# Side-chain chemistry at a nanobody interface with sugar fermentation stimulation protein B

A surface that mixes charged and nonpolar groups poses a difficult problem, because a binder must cover the nonpolar side chains without depriving the neighbouring charges of water or a partner. The largely helical site examined here, on sugar fermentation stimulation protein B from Gammaproteobacteria, was such a surface. Every structure and every effect on binding described below came from computation rather than experiment.

Target sequence: MSDVNSKGSQKKGQLSSTEKNWHRADIIAAIRKQGTTLSELSRQAGLHQRTLYNVLERPWSKAEKIVSDCIGVPVEEIWPERYKSQLMKEK

Starting nanobody: EVQLVESGGGLVQPGGSLTLSCAASGFTSDISISAWYRQAPGKKRELVAYISRGGSSEYMKSVKGRFTISRDNAKNSVYLQMNSLRAEDTAVYYCAALLRADGPLYWGQGTLVTVSS

Backbone model:
């Protein structure tokens, strides 16, 4: 029985693996490297400046796309756990 | 909308191999995850394997080492190579696509795989 996730299966790369969401600090940093902020993205989307921060806490397709477009990384690469969770739902 | 069409199902002997194909059409550039599920008679549908847009894949425990999921972006197609087939692998296999984490799965019609002597 090994851990086939971030460490047990990762004899190679690790936190960049598709199994783990980016840390919120890394997401915020990536946005800032593009010359903007999450608050500014929120305002530009016509939302209250704190509203877009909710994307860091839970799935929200519209906000995920805004962040993805800003930093140039596909949403399923930033939040892979959210996609795996949807696949695992009972039908 | 995305449409998915499976092919490649059939009758195969235990220990044999089979390749399933899933051709996608519609908004295929928006597919984040492609997956294969299966449903045996009287059982719940279960996730077999999935592959992300970037090529990362995961498998259910009972098929790991025997099945391989792959994708061909030029053909908008996803494949499931099934080796060392067992009677327990008998099921209808479904291709599925997920575009958004909070959105619905899109499903194909299914293709029957029967593993029998």
């Amino acid at each position: 029985m090994s851990d086939v996730n971030s460490k047990g299966s990762q004899k190679k790369g690790q936190l960049s693996s598709t199994e783990k969401n980016w840390h919120r600090a890394d997401i915020i940093a990536a946005i800032r490297k593009q010359g903007t902020t999450l608050s500014e993205l929120s305002r530009q989307a016509g939302l209250h400046q704190r509203t877009l921060y909710n994307v860091l806490e839970r799935p929200w397709s519209k906000a995920e796309k805004i962040v993805s477009d800003c930093i140039g990384v596909p949403v399923e690469e930033i939040w892979p756990e959210r996609y795996k969770s949807q696949l695992m739902k009972e039908k | 909308e995305v449409q998915l069409v499976e092919s490649g199902g059939g009758l195969v002997q235990p220990g044999g191999s089979l390749t399933l194909s899933c051709a996608a059409s519609g908004f295929t550039s928006d597919i984040s995850i492609s997956a294969w599920y299966r449903q045996a008679p009287g059982k719940k549908r279960e996730l077999v394997a999935y592959i992300s847009r970037g090529g990362s894949s995961e498998y259910m425990k009972s098929v790991k080492g025997r099945f391989t999921i792959s994708r061909d972006n030029a053909k908008n197609s996803v494949y499931l190579q099934m080796n060392s087939l067992r009677a327990e692998d008998t099921a209808v296999y479904y291709c599925a696509a997920l575009l958004r984490a909070d959105g619905p799965l899109y499903w194909g019609q299914g293709t029957l795989v029967t593993v029998s002597s």

Numbering is sequential along each chain, and residues belong to the nanobody unless assigned to the target. At the outset, I33, Y50 and L98 gathered around target L87, R53 and E58 formed salt bridges, and CDR3 reached target S61. Each round mutated the best design so far, the incumbent, and was judged against it.

## The salt bridges and the nonpolar patch

Round 1 combined R53->S + P104->A. In CDR2, R53 had formed a salt bridge with target E76, while P104 in CDR3 had only grazed target Q86. The variant was predicted to bind far more weakly and was discarded. No reliable bound arrangement emerged. Loss of the charge pair was a plausible cause, although removing proline could also have loosened CDR3.

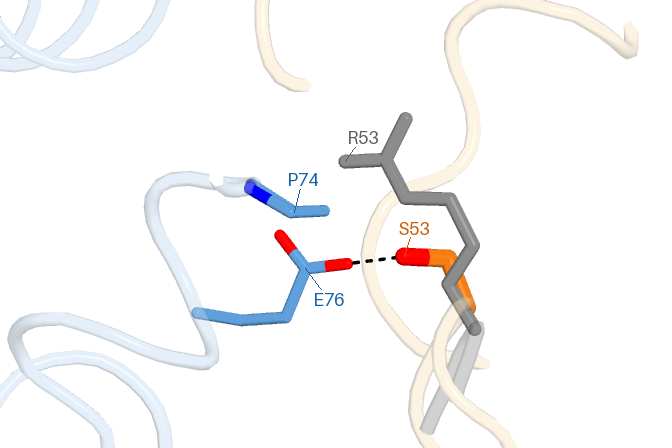
R53->S near target P74 and E76, with the old side chain gray, the new one orange and target residues blue. In every panel, a dashed line is a polar contact in that particular model; only those that persist from model to model count as bonds in the text.

Round 2 tested E58->D, shortening a CDR2 acid that had paired with target K84 but also lain near the like charge of target E19. Predicted binding was essentially unchanged, and E58 stayed. D58 hydrogen-bonded to the backbone of target S17, and both it and Y50 lost touch with target K84. The new bond and reduced repulsion may have offset the missing salt bridge.

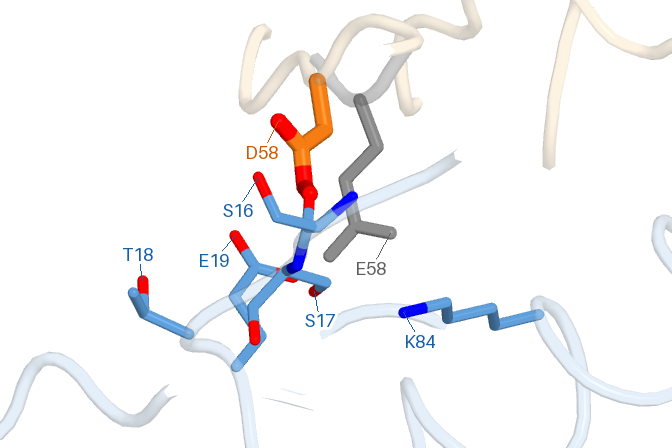
E58->D with target S17, E19 and K84.

In round 3, I33->E + A101->Y altered two nonpolar contacts: I33 in CDR1 had rested against target Y83 and L87, and A101 in CDR3 against target R82 and Y83. The pair was computed to be highly unfavorable and was dropped. The nanobody could not be placed with confidence. Burying a carboxylate or crowding in a large ring could each have been responsible.

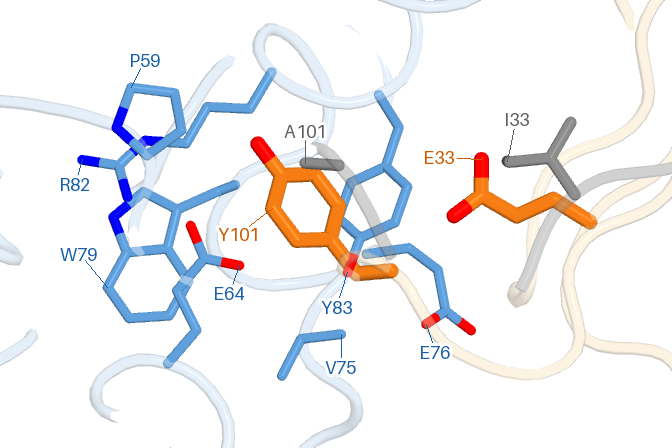
I33->E + A101->Y, laid onto the earlier design's pose, with target E76, R82 and Y83.

## CDR2 and its neighbouring loops

Round 4 introduced S52->Y at a CDR2 position that had made no lasting target contact. The modelled interface improved, and the variant became the incumbent. Y52 lay against target E76 and P80 and hydrogen-bonded to the proline's backbone, apparently spanning a gap that serine had left open. The nanobody also shifted: A35 replaced L98 against target L87, Y37 met target E90, and D102 met target W60.

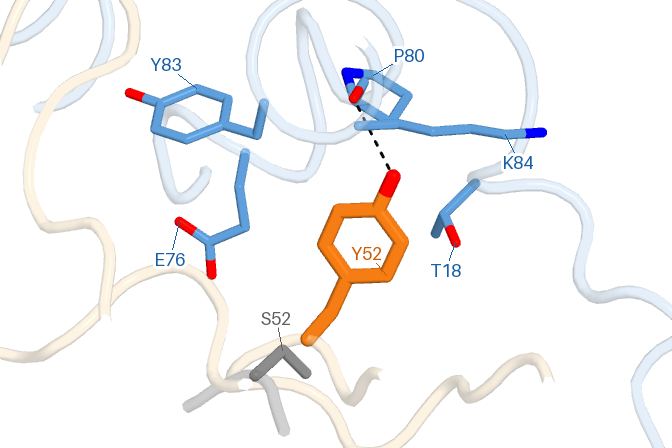
S52->Y with target E76 and P80.

Round 5 applied G54->R + S56->Y to CDR2 residues that had merely brushed target E76 and T18, respectively. This design was expected to be a stronger binder, and both mutations were carried forward. In an adjusted pose, R54 lay on target P74 and formed a salt bridge with target E77, while Y56 packed against target T18. Arginine seemed well suited, offering methylene groups to the proline and charge to the acid, but this round did not separate the two contributions.

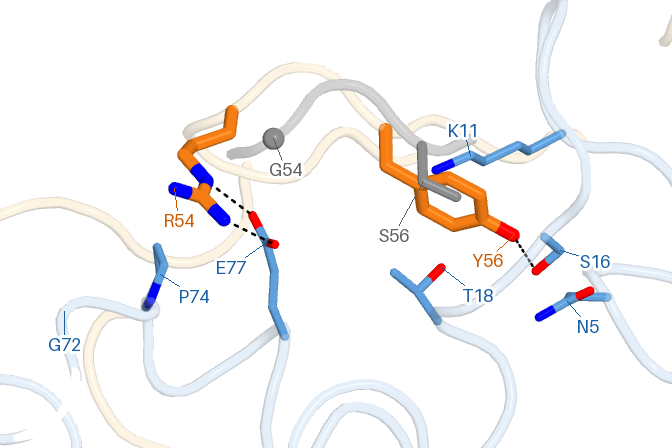
G54->R + S56->Y with target T18, P74 and E77.

Round 6 paired Y56->I + G103->T. Y56 had leaned on target T18, and the backbone of G103 in CDR3 had hydrogen-bonded to target Q86. The modelled interface deteriorated, so the incumbent stood. The pose moved and I56 found no steady partner, whereas T103 kept the backbone bond. Lost reach at position 56 was the simplest explanation, though replacing a flexible glycine may have carried its own cost.

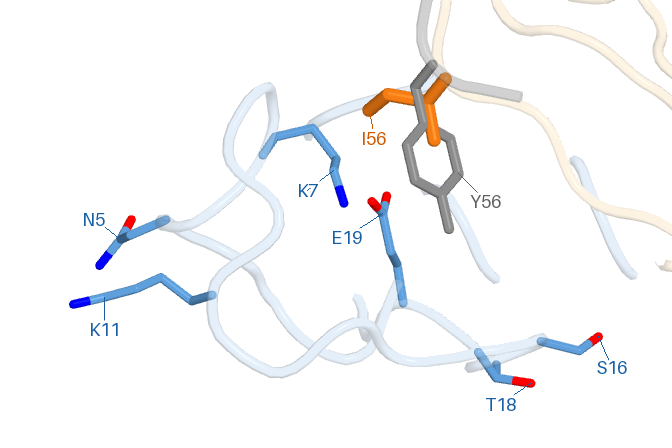
Y56->I with target T18 and E19.

Round 7 reduced two side chains through I33->V + Y52->T. I33 had contacted target Y83 and L87, and Y52 by then touched target T18, E76 and E77. The variant was predicted to bind more tightly and replaced the incumbent. V33 kept both contacts and added target E76, which T52 also touched. As the nanobody resettled, L98 regained target L87 and L105 met target Q86. The smaller pair may have allowed a closer fit, and a ring at position 52 was evidently not essential.

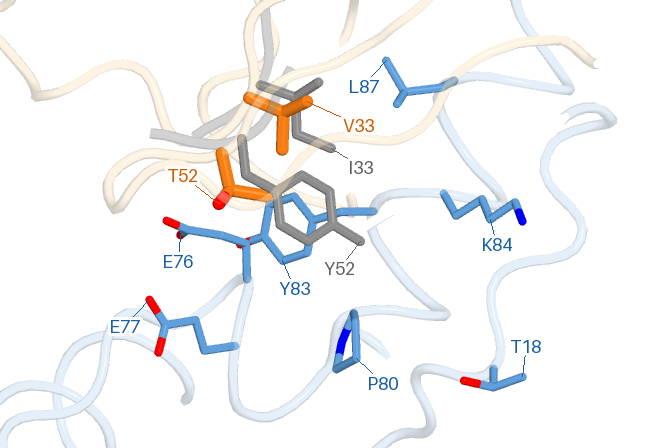
I33->V + Y52->T with target E76, Y83 and L87.

## CDR1 and CDR2 beside the target's paired glutamates

In round 8, R54->S replaced the arginine that had engaged target P74 and E77. A much weaker binder was expected, and R54 was retained. S54 scarcely reached target E77, and L105 lost target Q86. As a single mutation, this result pointed to the importance of arginine's length and charge.

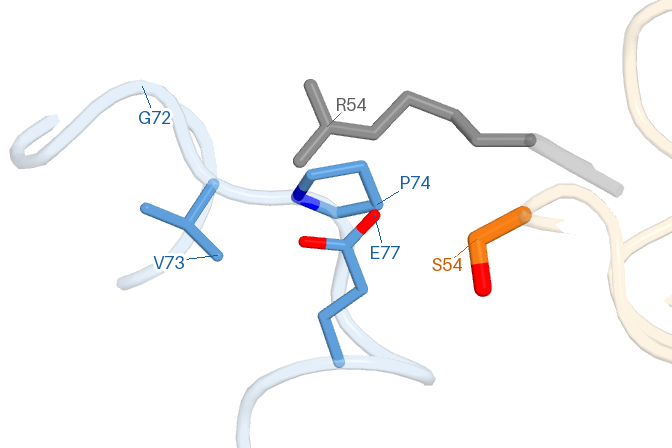
R54->S with target P74 and E77.

Round 9 examined S32->A in CDR1, where serine had sat against target E76 and Y83. The mutation was computed to be roughly neutral and was not adopted. A32 preserved both contacts, suggesting that the hydroxyl contributed little in this design.

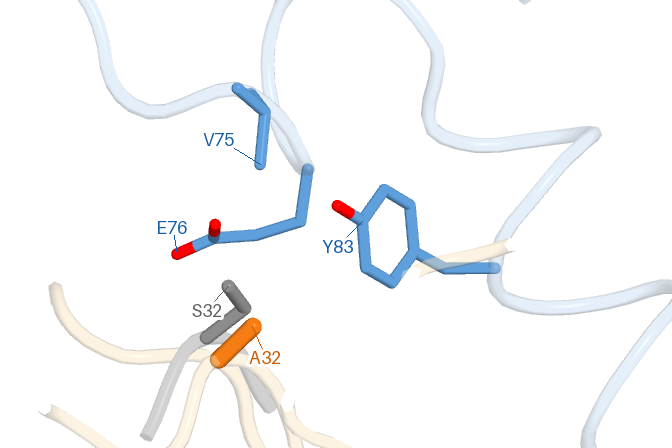
S32->A with target V75, E76 and Y83.

Round 10 tried S32->Y at the same contact with target E76 and Y83. The modelled interface deteriorated sharply, and serine remained. Y32 lay against target V75 instead. T52 and the backbone of R53 lost their contacts with target E76, and A101 left target Y83. The ring probably did not fit the space that serine or alanine could occupy.

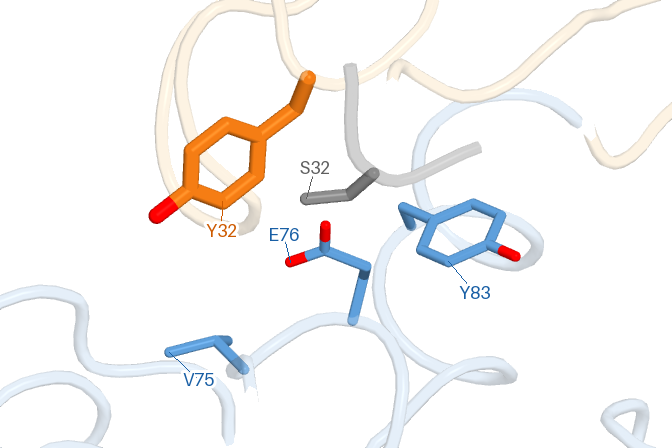
S32->Y with target V75, E76 and Y83.

With R54->Y, round 11 returned to the residue spanning target P74 and E77. Far weaker binding was predicted, and the incumbent was kept. Y54 packed against target E76 and E77 but could form no salt bridge, and the R53 backbone bond to target E76 disappeared. Bulk therefore seemed a poor substitute for positive charge.

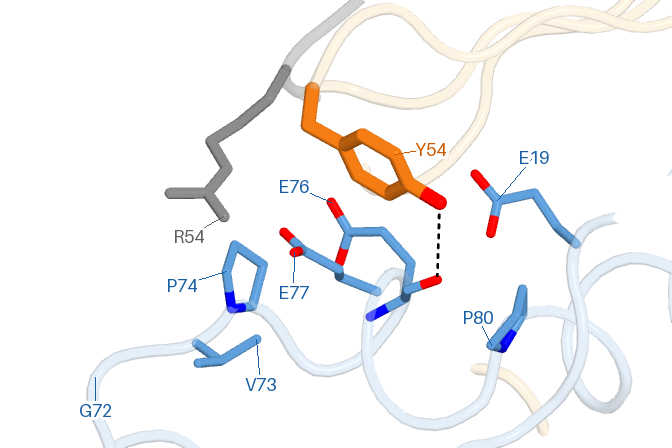
R54->Y with target P74, E76 and E77.

Round 12 combined R54->G + A101->D, replacing one residue that had touched target P74 and E77 and another that had touched target R82 and Y83. The combination was computed to be strongly unfavorable and was set aside. In a shifted pose, G54 hardly met target E77. D101 kept target Y83 and gained a backbone hydrogen bond to target Q86, but its charge lay near target E64. Repulsion may have contributed, although the other replacements of R54 suggested that losing arginine could have sufficed.

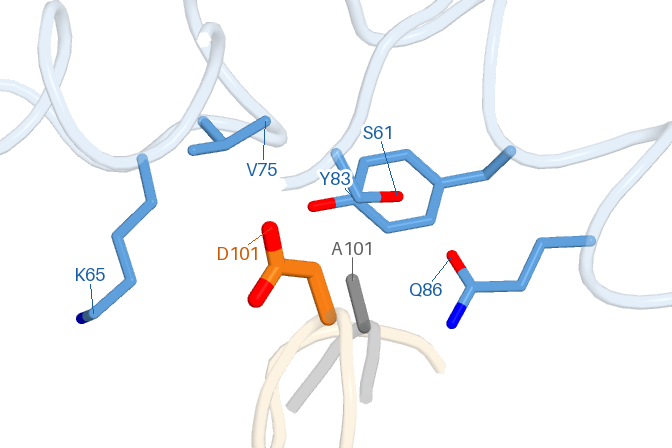
A101->D, with the old binder laid onto the new pose, near target S61, Y83 and Q86.

## The loop bases

Round 13 brought together A35->L + E58->Y. A35, at the end of CDR1, had lightly touched target L87, and E58 had formed a salt bridge with target K84. The variant was expected to be a far weaker binder and was rejected. No dependable pose was obtained, so crowding by leucine and loss of the charge pair both remained possible explanations.

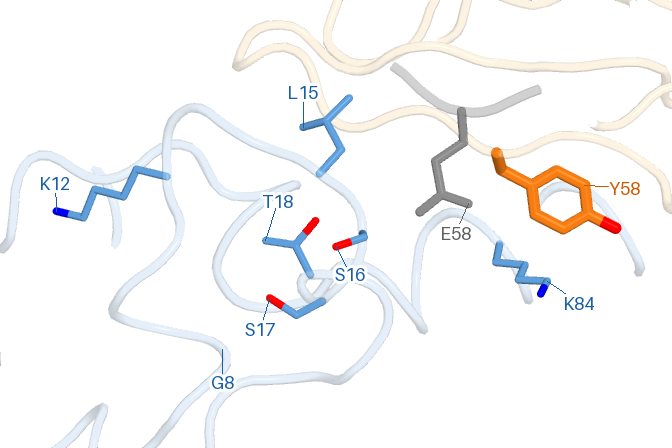
E58->Y with target S17, T18 and K84.

Round 14 made the mutation Y59->D at a CDR2 residue with no persistent target partner. Predicted binding hardly moved, and tyrosine was kept. D59 likewise made no steady contact, which probably explained why the added charge was tolerated.

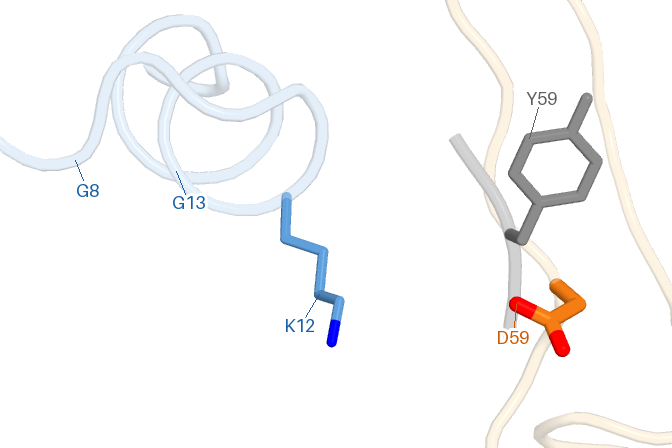
Y59->D with target G8, K12 and G13.

Round 15 placed an amide at the same unengaged position, Y59->N. The modelled interface neither improved nor deteriorated appreciably, leaving the incumbent in place. N59 also found no partner. L105 lost target Q86, as it had in rounds 9 and 14, so that contact appeared dispensable.

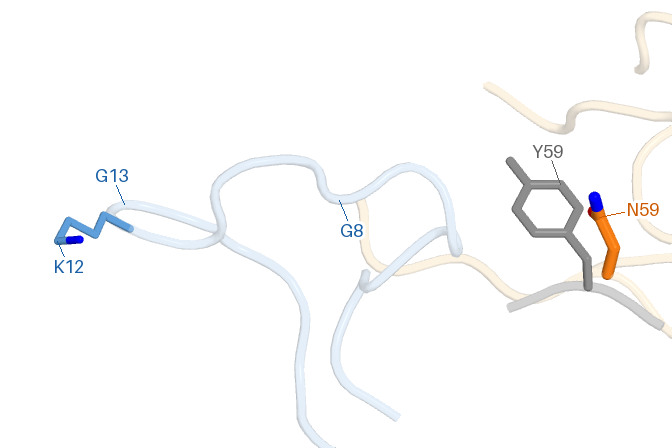
Y59->N with target G8, K12 and G13.

## CDR3 and CDR1 around target Y83

Round 16 exchanged isomers in CDR3 with L99->I, where leucine had only skimmed target Y83. The variant was expected to bind about equally well and was not taken forward. I99 remained just as peripheral, so its branching presumably mattered little. Y56 lost a contact it had by then acquired with target E19, at no evident cost.

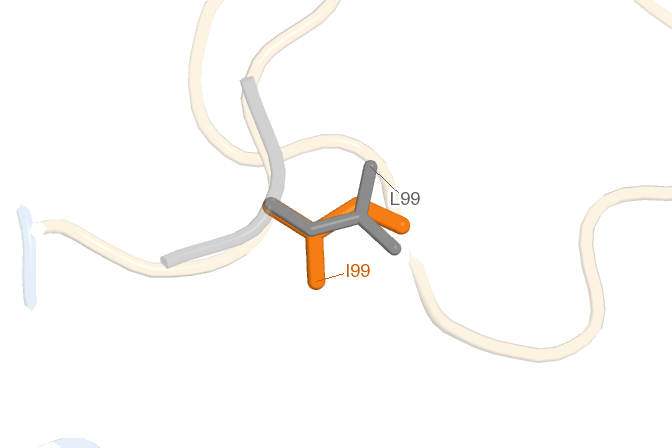
L99->I, with no target residue near enough to be drawn.

Round 17 tested A101->V, enlarging the residue that had rested on target R82 and Y83. Tighter binding was predicted, and this design became the incumbent. V101 retained those contacts and added target P59, S61 and E64. Its backbone took over from G103 in hydrogen-bonding to target Q86. Elsewhere, R53 gained target P74 and L98 lost target L87. Valine's two methyl groups probably filled spare room without the charge of aspartate or the bulk of tyrosine.

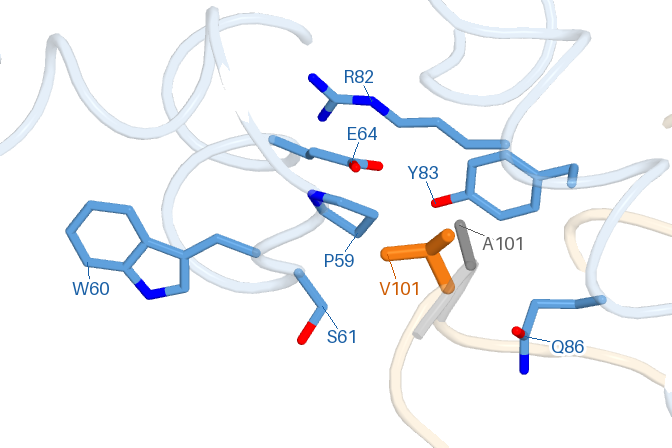
A101->V with target P59, S61, E64, R82, Y83 and Q86.

In round 18, S32->M lengthened a side chain whose remaining contact had been target Y83. The mutation was computed to be unfavorable, and S32 stayed. M32 lay against target V75 and E76, the pose shifted, and both V33 and the R53 backbone lost their contacts with target E76. Methionine also seemed too large, although its flexibility may have made it less disruptive than tyrosine.

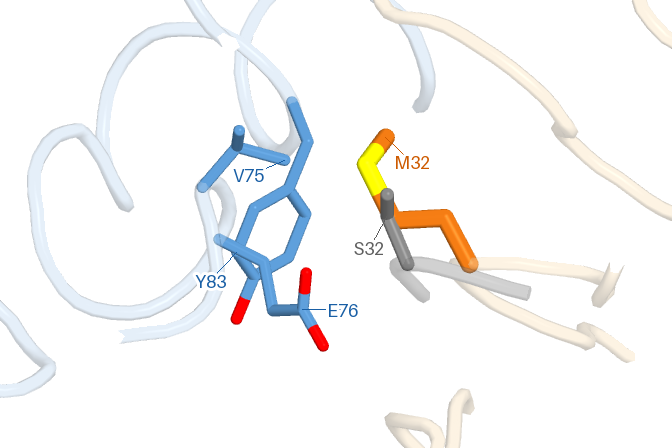
S32->M with target V75, E76 and Y83.

## The assembled interface

The best design overall came from round 17 and carried I33->V + S52->T + G54->R + S56->Y + A101->V. It was predicted to bind far more tightly than the starting nanobody, and its interface was modelled with confidence.

Final nanobody: EVQLVESGGGLVQPGGSLTLSCAASGFTSDISVSAWYRQAPGKKRELVAYITRRGYSEYMKSVKGRFTISRDNAKNSVYLQMNSLRAEDTAVYYCAALLRVDGPLYWGQGTLVTVSS

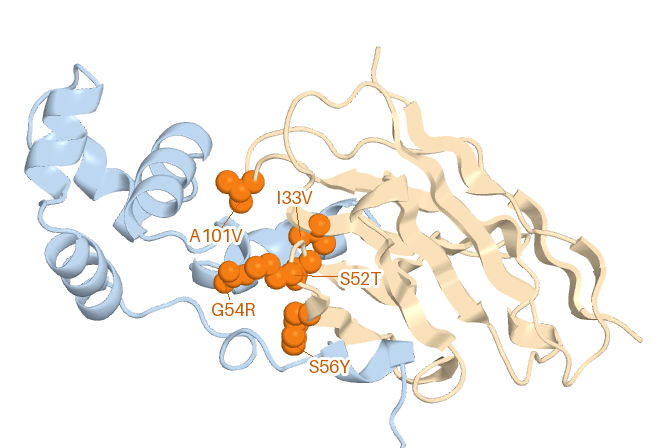
The whole final complex, with the target pale blue, the nanobody pale orange and side chains that differ from the start as orange spheres.

The predictions favored positive charge opposite the target's paired glutamates, with R53 meeting target E76 and R54 meeting target E77. The evidence was firmest at position 54, where serine and tyrosine each carried a large computed penalty. Around target Y83, they favored compact side chains: serine or alanine at position 32 and valine at 101. V33 and T52 were supported as a pair, while Y56, which ultimately hydrogen-bonded to target E19, was never tested alone.

The rest of the modelled interface included Y37, L47 and Y50 at target L87 and M88, L98 at target Y83 and Q86, and R100 and D102 at target S61, none of which was varied. Position 58 accepted either acid, and positions 59 and 99 were indifferent to the mutations tried. The predictions argued chiefly against removing R54 or placing a large residue at position 32. More tentatively, because these mutations came in pairs, they disfavored losing R53, an acid at 33 or 101, and bulky replacements at 35, 58 or 101.